# Side-chain replacements in a minibinder against a DUF6455 protein

The starting design is a 94-residue minibinder that rests its first and fourth helices against a largely helical site on a DUF6455 domain-containing protein from Alphaproteobacteria. Every structure and outcome here comes from computation, with nothing measured in an assay.

Target sequence: MLGKNTLKRHAELVDQMATHVGVDLEDAAIGGDVSIDQISDAVLRCRDCSNPDHCAQFLAQSAQDQKTPEYCRNTALFDRLTSLSESKHDG

Starting design: SRDLLEFIAKINVLAARIVAKHVKRNFPGDPRGEEFVREIEHFMRLMKNNPERSLEIFLEFIDTIEKEYRDLVAPHLMRMLKQIYRKFHRILSQ

The predicted pose of the binder on its target:
């Protein structure tokens, strides 16, 4: 059964995608690298995605590459956060 | 707008969890910090169980911090809480 295009569903997809790419959104927020407002906007961007069923299947299959699918509207956010996380460990 | 209310509740619970994590990390073993974490967990349960009232409960959470726990919350987290409250208040007032 195809899932409905709800905000709750997309909040779950954003959280799962963050985990997939190795981003801890809570730690990023505590550290000041992302705001809760930006997280809520990420969910709203995700709701505009035309591929939620593919995204859900992609995440369910435990994809191995720790990268977002090409259609993901939050790739720029996740790339920024992974880059900042690597900076903190190297610095 | 049941979907929107559940989303708002989820974000409000996330915001509260972020504050709890900050307090645990920065005030380990402090009795006031431990008391505050228990209060946060109480607010999280209330918002999770009452999504239609989560914004009202979230404002009470902010007020509790301002009155009793302000010194335990970093200024940028306080600004984040107020910002997300204003965002959702605006959305629900439409």
């Amino acid at each position: 059964m195809l899932g409905k295009n709800t905000l709750k569903r997309h909040a779950e997809l954003v959280d799962q995608m963050a985990t997939h790419v190795g981003v801890d959104l809570e730690d990023a927020a505590i550290g000041g690298d992302v705001s809760i407002d930006q997280i809520s906007d990420a969910v709203l961007r995700c709701r505009d995605c035309s591929n939620p069923d593919h995204c859900a299947q992609f995440l369910a299959q435990s994809a191995q590459d720790q990268k977002t699918p090409e259609y993901c509207r939050n790739t720029a956010l996740f790339d920024r956060l992974t880059s900042l996380s690597e900076s903190k460990h190297d610095g | 707008s049941r979907d929107l209310l559940e989303f708002i509740a989820k974000i409000n619970v996330l915001a509260a969890r972020i504050v709890a994590k900050h307090v645990k990390r920065n005030f380990p073993g402090d009795p006031r910090g431990e008391e505050f974490v228990r209060e946060i967990e109480h607010f999280m349960r209330l918002m999770k169980n009452n999504p239609e009232r989560s914004l009202e409960i979230f404002l009470e959470f902010i007020d509790t911090i301002e009155k009793e726990y302000r010194d335990l919350v970093a200024p940028h987290l306080m600004r984040m809480l107020k910002q997300i409250y204003r965002k959702f208040h605006r959305i629900l007032s439409q």

Target residues are labelled as such, and all others belong to the binder. Helix 1 lays F7, L14, A15 and I18 along a hydrophobic surface that includes target L7, A29, I36, I39 and V43. At one end, D3 hydrogen-bonds to the backbone of target L7. At the other, R17, K21 and R25 form salt bridges with an acidic cluster, target D24, E26 and D27. From helix 4, H76 hydrogen-bonds to the backbone of target I30, M80 and I84 cover target I36, and K87 pairs with target D37 and D41.

Each step modifies the parent, the best design so far, and is compared with it.

## 1. D3V/K87N

With D3V/K87N, computed binding goes down sharply. In the parent, D3 lies against target T6 and L7 and bonds to the latter's backbone, while K87 pairs with target D37 and D41. Valine's side chain cannot hydrogen-bond and asparagine has no charge, so either replacement could be responsible. The variant has no reliable placement on the target and is dropped.

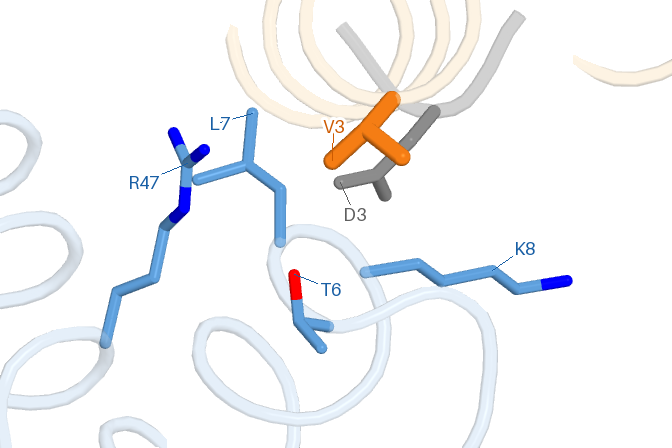
D3V near target T6, L7, K8 and R47, with the old side chain in gray, the new one in orange and target residues in blue. Here and below, any dashes link polar atoms that lie close in one sampled model; the discussion ignores those that don't recur across predictions.

## 2. D3M/K87N

D3M/K87N also ranks far lower than the parent, and its bound position is uncertain. Methionine is longer and more flexible than valine, but it is a poor substitute for a carboxylate as a partner for the target backbone. Because both steps share K87N, neither reveals the cost of replacing D3 alone.

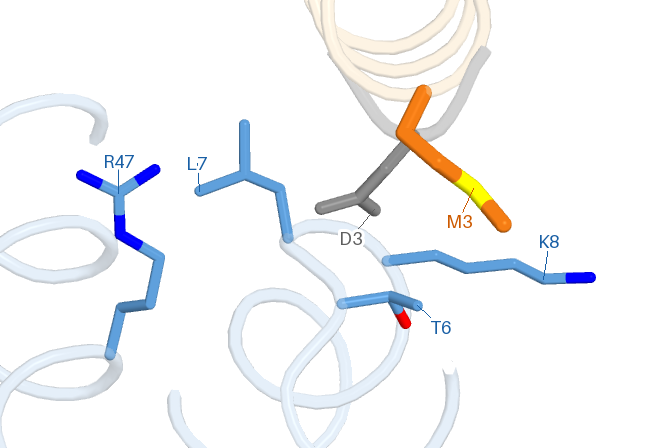
D3M beside target T6, L7, K8 and R47.

## 3. F7L/H76V

The F7L/H76V variant is predicted to bind far more weakly. F7 spans target L7, S40 and V43, and H76 bonds to the backbone of target I30. Leucine offers less surface than the ring, and valine cannot supply that bond. Both helices may lose their hold, although the model is too uncertain to show new contacts.

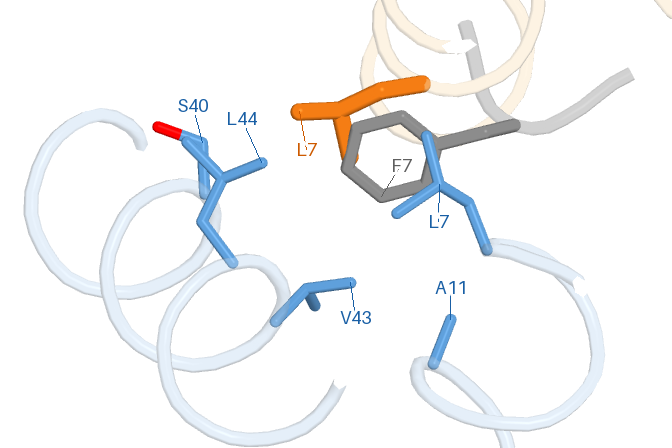
F7L among target L7, A11, S40, V43 and L44.

## 4. F7M

F7M ranks higher and becomes the parent. Methionine keeps the hydrophobic contacts with target L7 and V43 but leaves target S40. Helix 4 takes up that serine, with F88 resting against it and K87 hydrogen-bonding to it, and K87 also gains a bond to the backbone of target D37. The flexible side chain may therefore help indirectly, by letting helix 4 settle against the target.

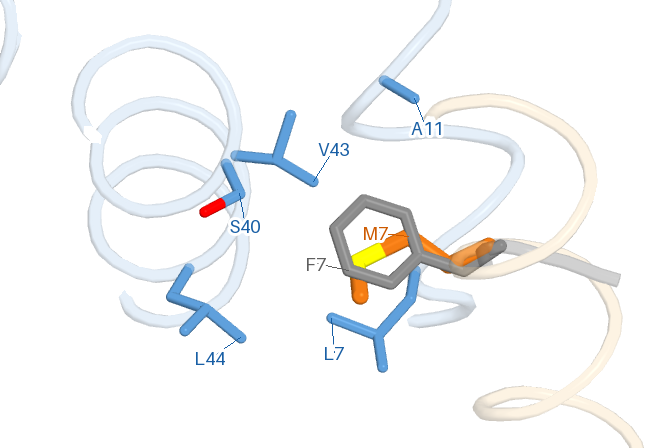
F7M with target L7, A11, S40, V43 and L44.

## 5. R17Q/K21H/L77R

The modelled interface deteriorates severely with R17Q/K21H/L77R, leaving no dependable binding geometry. R17 had paired with target E26, and K21 with target D24, E26 and D27. Glutamine and a mostly neutral histidine probably complement this cluster poorly. L77R also introduces a bulky charge where leucine only grazed the nonpolar target A29 and I30.

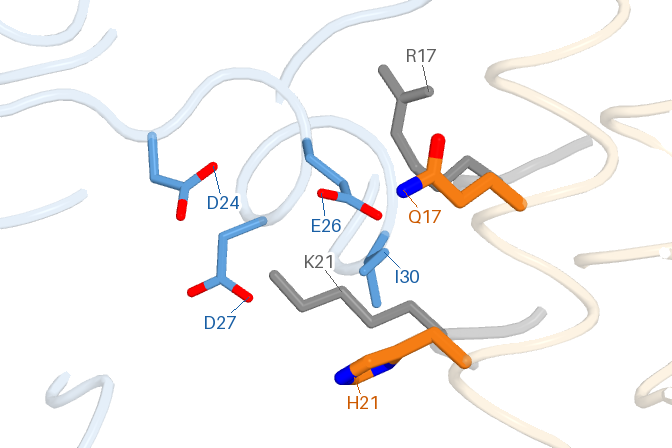
K21H and R17Q facing target D24, E26, D27 and I30.

## 6. K21Y/Q83E/F88Y

K21Y/Q83E/F88Y sends computed binding far down. Tyrosine cannot reproduce the salt bridges of K21, glutamate places a negative charge where Q83 touched target D37, and F88Y adds a hydroxyl to the ring beside target S40. A poorer charge match is a plausible cause, but no trustworthy complex emerges to support it.

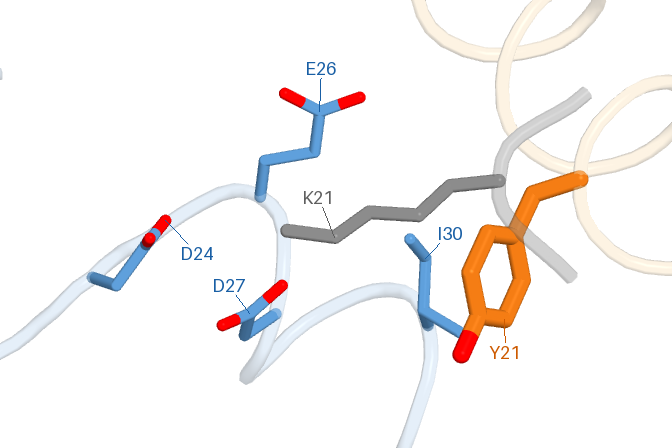
K21Y alongside target D24, E26, D27 and I30.

## 7. K10R/H22D/K87E

The K10R/H22D/K87E variant ranks far lower. R10 still touches target A11 and E12, and D22 still touches target I30. E87, however, loses the salt bridges to target D37 and D41 along with lysine's hydrogen bonds, and nearby M80 and Q83 also shed contacts. Charge reversal beside target carboxylates is the likeliest explanation, though it is not tested alone.

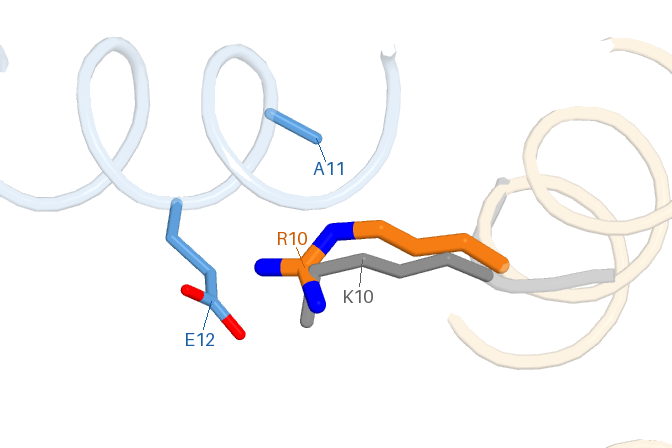
K10R next to target A11 and E12.

## 8. D3E/R17V/Q83M

Much weaker binding is predicted for D3E/R17V/Q83M, whose position on the target is unresolved. Glutamate keeps the charge of D3, but its extra length may not suit the bond to the backbone of target L7. Valine cannot pair with target E26 as R17 did, and methionine puts a nonpolar group where Q83 met target D37. These effects cannot be separated.

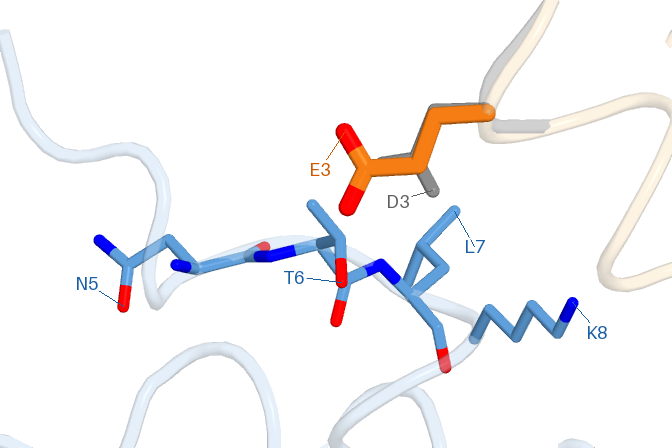
D3E laid onto the earlier design's pose, with target N5, T6, L7 and K8.

## 9. A15G/M80F

With A15G/M80F, the modelled interface deteriorates greatly. F80 retains methionine's neighbours, target A29, S35 and I36, while G15 gives up a marginal contact with target I36. I11 now reaches target I36, but I18 loses it, and H22 and Q83 part from target I30 and D37, respectively. The rigid ring may disturb the surrounding fit, or glycine may destabilize helix 1.

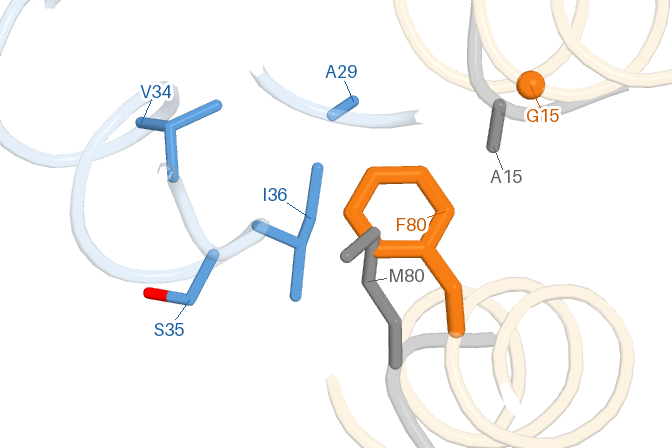
M80F and A15G around target A29, V34, S35 and I36.

## 10. A15L/I18V/L77N

A15L/I18V/L77N ranks far below the parent and cannot be placed with confidence. I18 had fitted against target E26, A29 and I36, a space that the shorter valine may underfill. A15 and L77 made only light contact, but a branched leucine at 15 or a polar asparagine at 77 could also upset the binder's own packing.

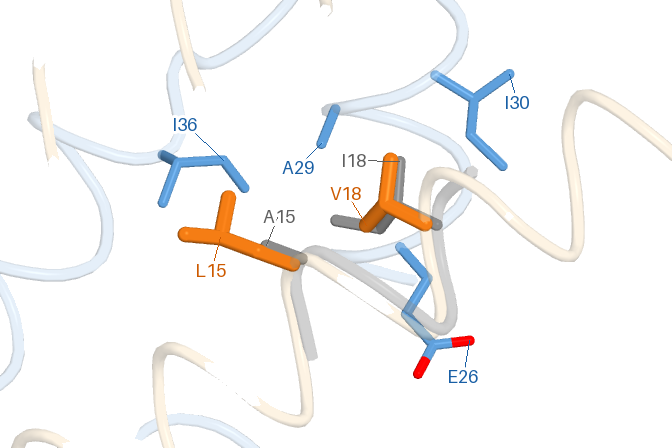
I18V and A15L near target E26, A29, I30 and I36.

## 11. F88T

Computed binding goes down steeply with F88T alone, and no reliable bound arrangement remains. F88 touched only target S40, which hardly explains so large an effect. The ring may also support helix 4 within the binder, a role that a small, polar, β-branched threonine would fill poorly.

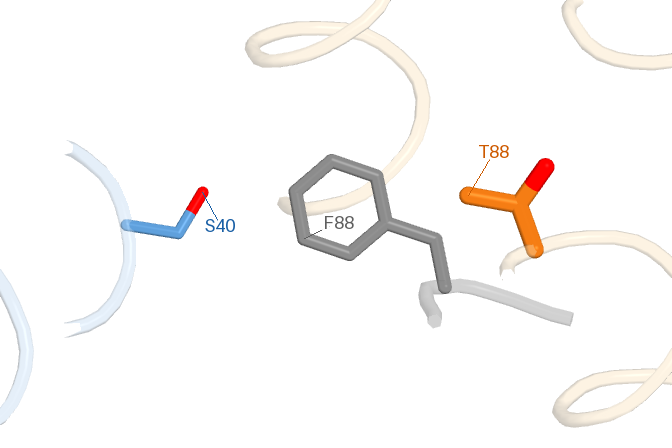
F88T beside target S40.

## 12. L4E/A15N/I18Q

The L4E/A15N/I18Q variant is predicted to bind much more weakly. In the parent, L4 skims target L7, A15 skims target I36, and I18 sits against target E26, A29 and I36. Each replacement makes this nonpolar face more polar, which probably raises the cost of burying it. The new contacts are too uncertain to describe.

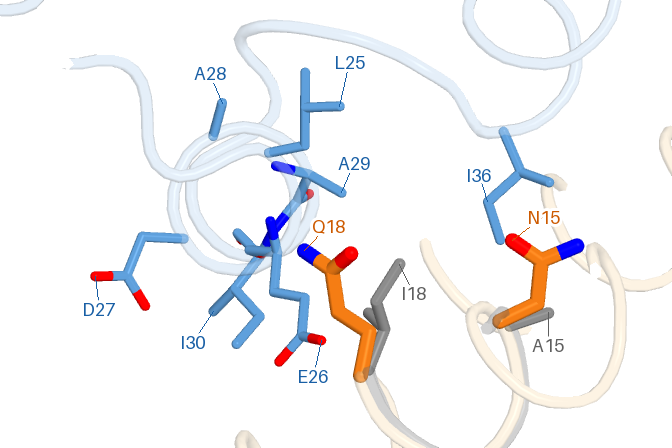
I18Q and A15N laid onto the earlier design's pose, with target L25 through I30 and I36.

## 13. H22Y/M80Q

The modelled interface improves with H22Y/M80Q, and both replacements join F7M in the parent. Y22 keeps histidine's contact with target I30. Q80 leaves target A29, stays against target S35 and hydrogen-bonds to the backbone of target I36. Elsewhere, K10 gains a salt bridge to target E12 and contact with target K8, I11 reaches target S40, and K87 loses its bond to the backbone of target D37.

Glutamine has roughly methionine's reach, and its amide may suit the backbone available where a target loop enters a helix. Its contribution is not isolated from that of Y22.

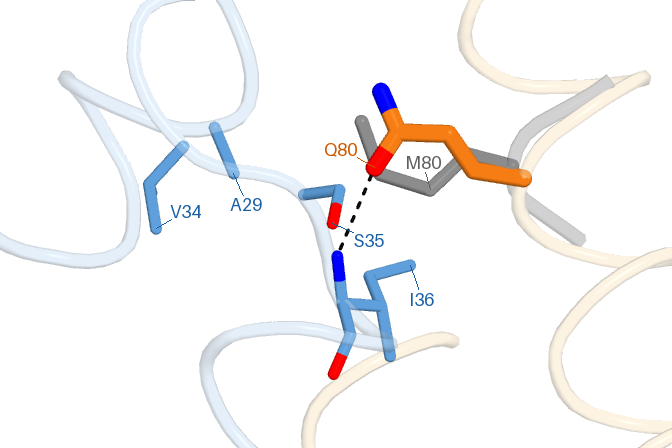
M80Q with target A29, V34, S35 and I36.

## 14. M7F/K10Y/E39L

Computed binding goes up with M7F/K10Y/E39L, and all three are carried forward. M7 by now touches only target L7, whereas the restored phenylalanine spans target L7, S40, V43 and L44. F88 in turn loses target S40. Y10 lies against target K8 and A11, giving up the salt bridge to target E12. Position 39, on helix 2, has no steady target contact before or after, so any effect there is probably indirect.

This step undoes the replacement favored in step 4. The preference at position 7 may depend on its surroundings, or the other replacements may outweigh a cost of reverting.

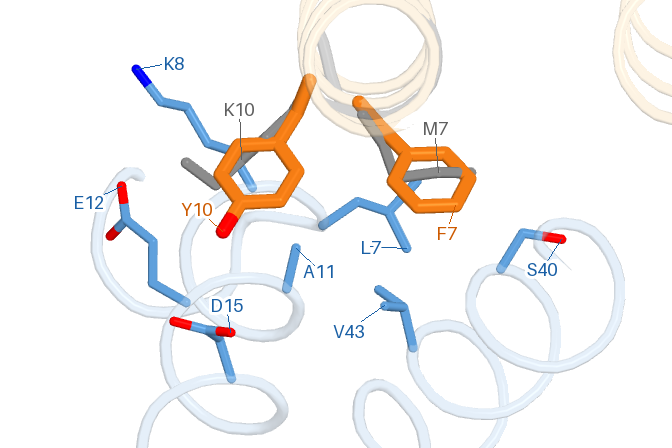
M7F and K10Y among target L7, K8, A11, E12, D15, S40 and V43.

## 15. A15M

A15M ranks about level with the parent and is not kept. Methionine touches target I36 as alanine did. I11 and L14 gain contact with that residue, but I18 loses it and K87 loses its bond to target S40. The longer side chain appears to redistribute packing without net benefit, which suggests that size at position 15 does not by itself explain steps 10 and 12.

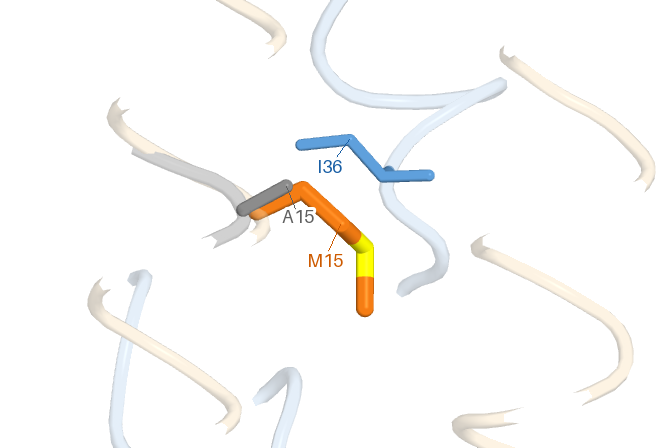
A15M next to target I36.

## 16. Y22F

Y22F leaves computed binding essentially unchanged, and the parent keeps tyrosine. Without the hydroxyl, the ring only brushes target I30. Neither that group nor the closer contact seems to contribute much.

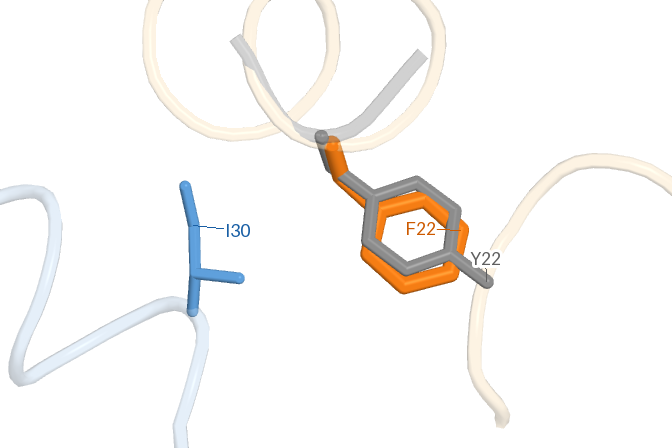
Y22F beside target I30.

## 17. E6N/L77A

The E6N/L77A variant is predicted to bind more weakly. E6 and L77 lose their faint contacts with target K8 and A29, respectively. In addition, Y22 and H76 both separate from target I30, and H76 loses its backbone hydrogen bond. L77 may hold these neighbours in place, although an effect of E6N cannot be excluded.

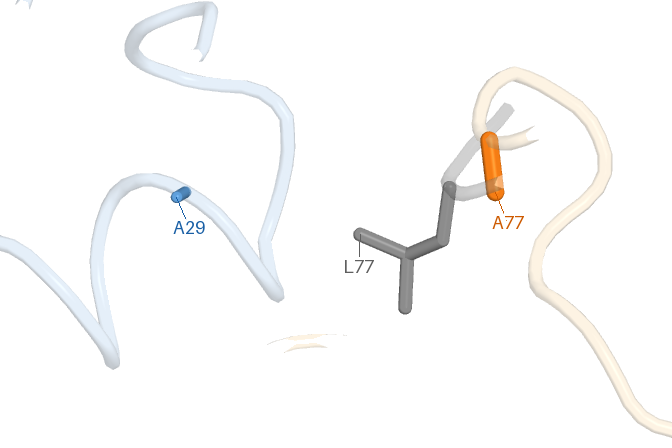
L77A near target A29.

## 18. I18M/Q80Y/I84F

I18M/Q80Y/I84F ranks far lower. M18 trades target E26 for target I30, and F84 reaches target S40 as well as target I36. Y80 spreads over target A29, V34, S35 and I36, bonding to the backbone of target G32 instead of target I36. On helix 1, F7, I11 and L14 lose target L44, S40 and E26, respectively. The larger rings may shift that helix, but F7, H76 and F88 also gain contacts, so the contacts do not clearly explain the drop.

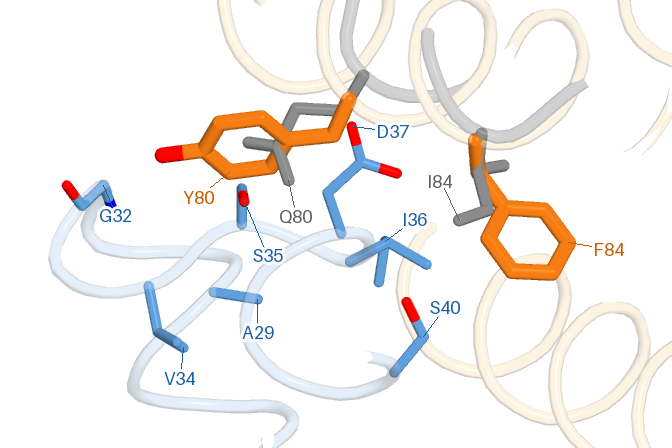
Q80Y and I84F with target A29, G32, V34, S35, I36, D37 and S40.

## 19. Q83R

Predicted binding holds about steady with Q83R, which is not adopted. Arginine keeps glutamine's contact with target D37 and adds a salt bridge. K87 already pairs with that carboxylate, so another positive partner may add little.

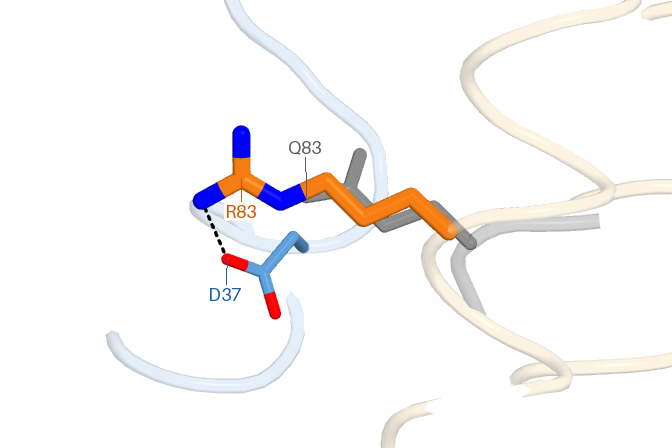
Q83R facing target D37.

## The resulting design

The best design is the one from step 14, which ranks far higher than the start and has a confidently predicted interface. It differs from the start by K10Y/H22Y/E39L/M80Q, position 7 having returned to phenylalanine.

Final sequence: SRDLLEFIAYINVLAARIVAKYVKRNFPGDPRGEEFVRLIEHFMRLMKNNPERSLEIFLEFIDTIEKEYRDLVAPHLMRQLKQIYRKFHRILSQ

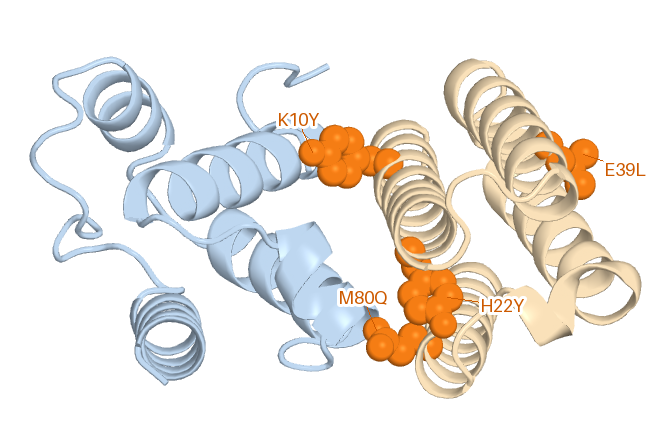
The whole final complex, with the target in pale blue, the binder in pale orange and side chains that differ from the start as orange spheres.

## What this target wants from a binder

The predictions favor a hydrophobic face bordered by positive charge. Phenylalanine or methionine at position 7, depending on context, covers target L7, while L14, I18 and I84 cover target A29, I36 and I39. R17, K21 and R25 meet the acidic cluster around target E26, and K87 meets target D37 and D41. D3, H76 and Q80 supply hydrogen bonds to the target backbone. The best design also sets aromatic rings at 10 and 22 against target A11 and I30, respectively. Methionine at 15, phenylalanine at 22 and arginine at 83 are tolerated without predicted gain.

The predictions disfavor variants that remove or reverse the positive charges facing the two acidic patches, make the hydrophobic face polar, replace D3, H76 or L77, or put an aromatic ring at 80. These lessons rest on combined replacements, so each is tentative for any one position. The clearest single warning is at 88, where the models strongly favor phenylalanine over threonine despite its limited contact with the target.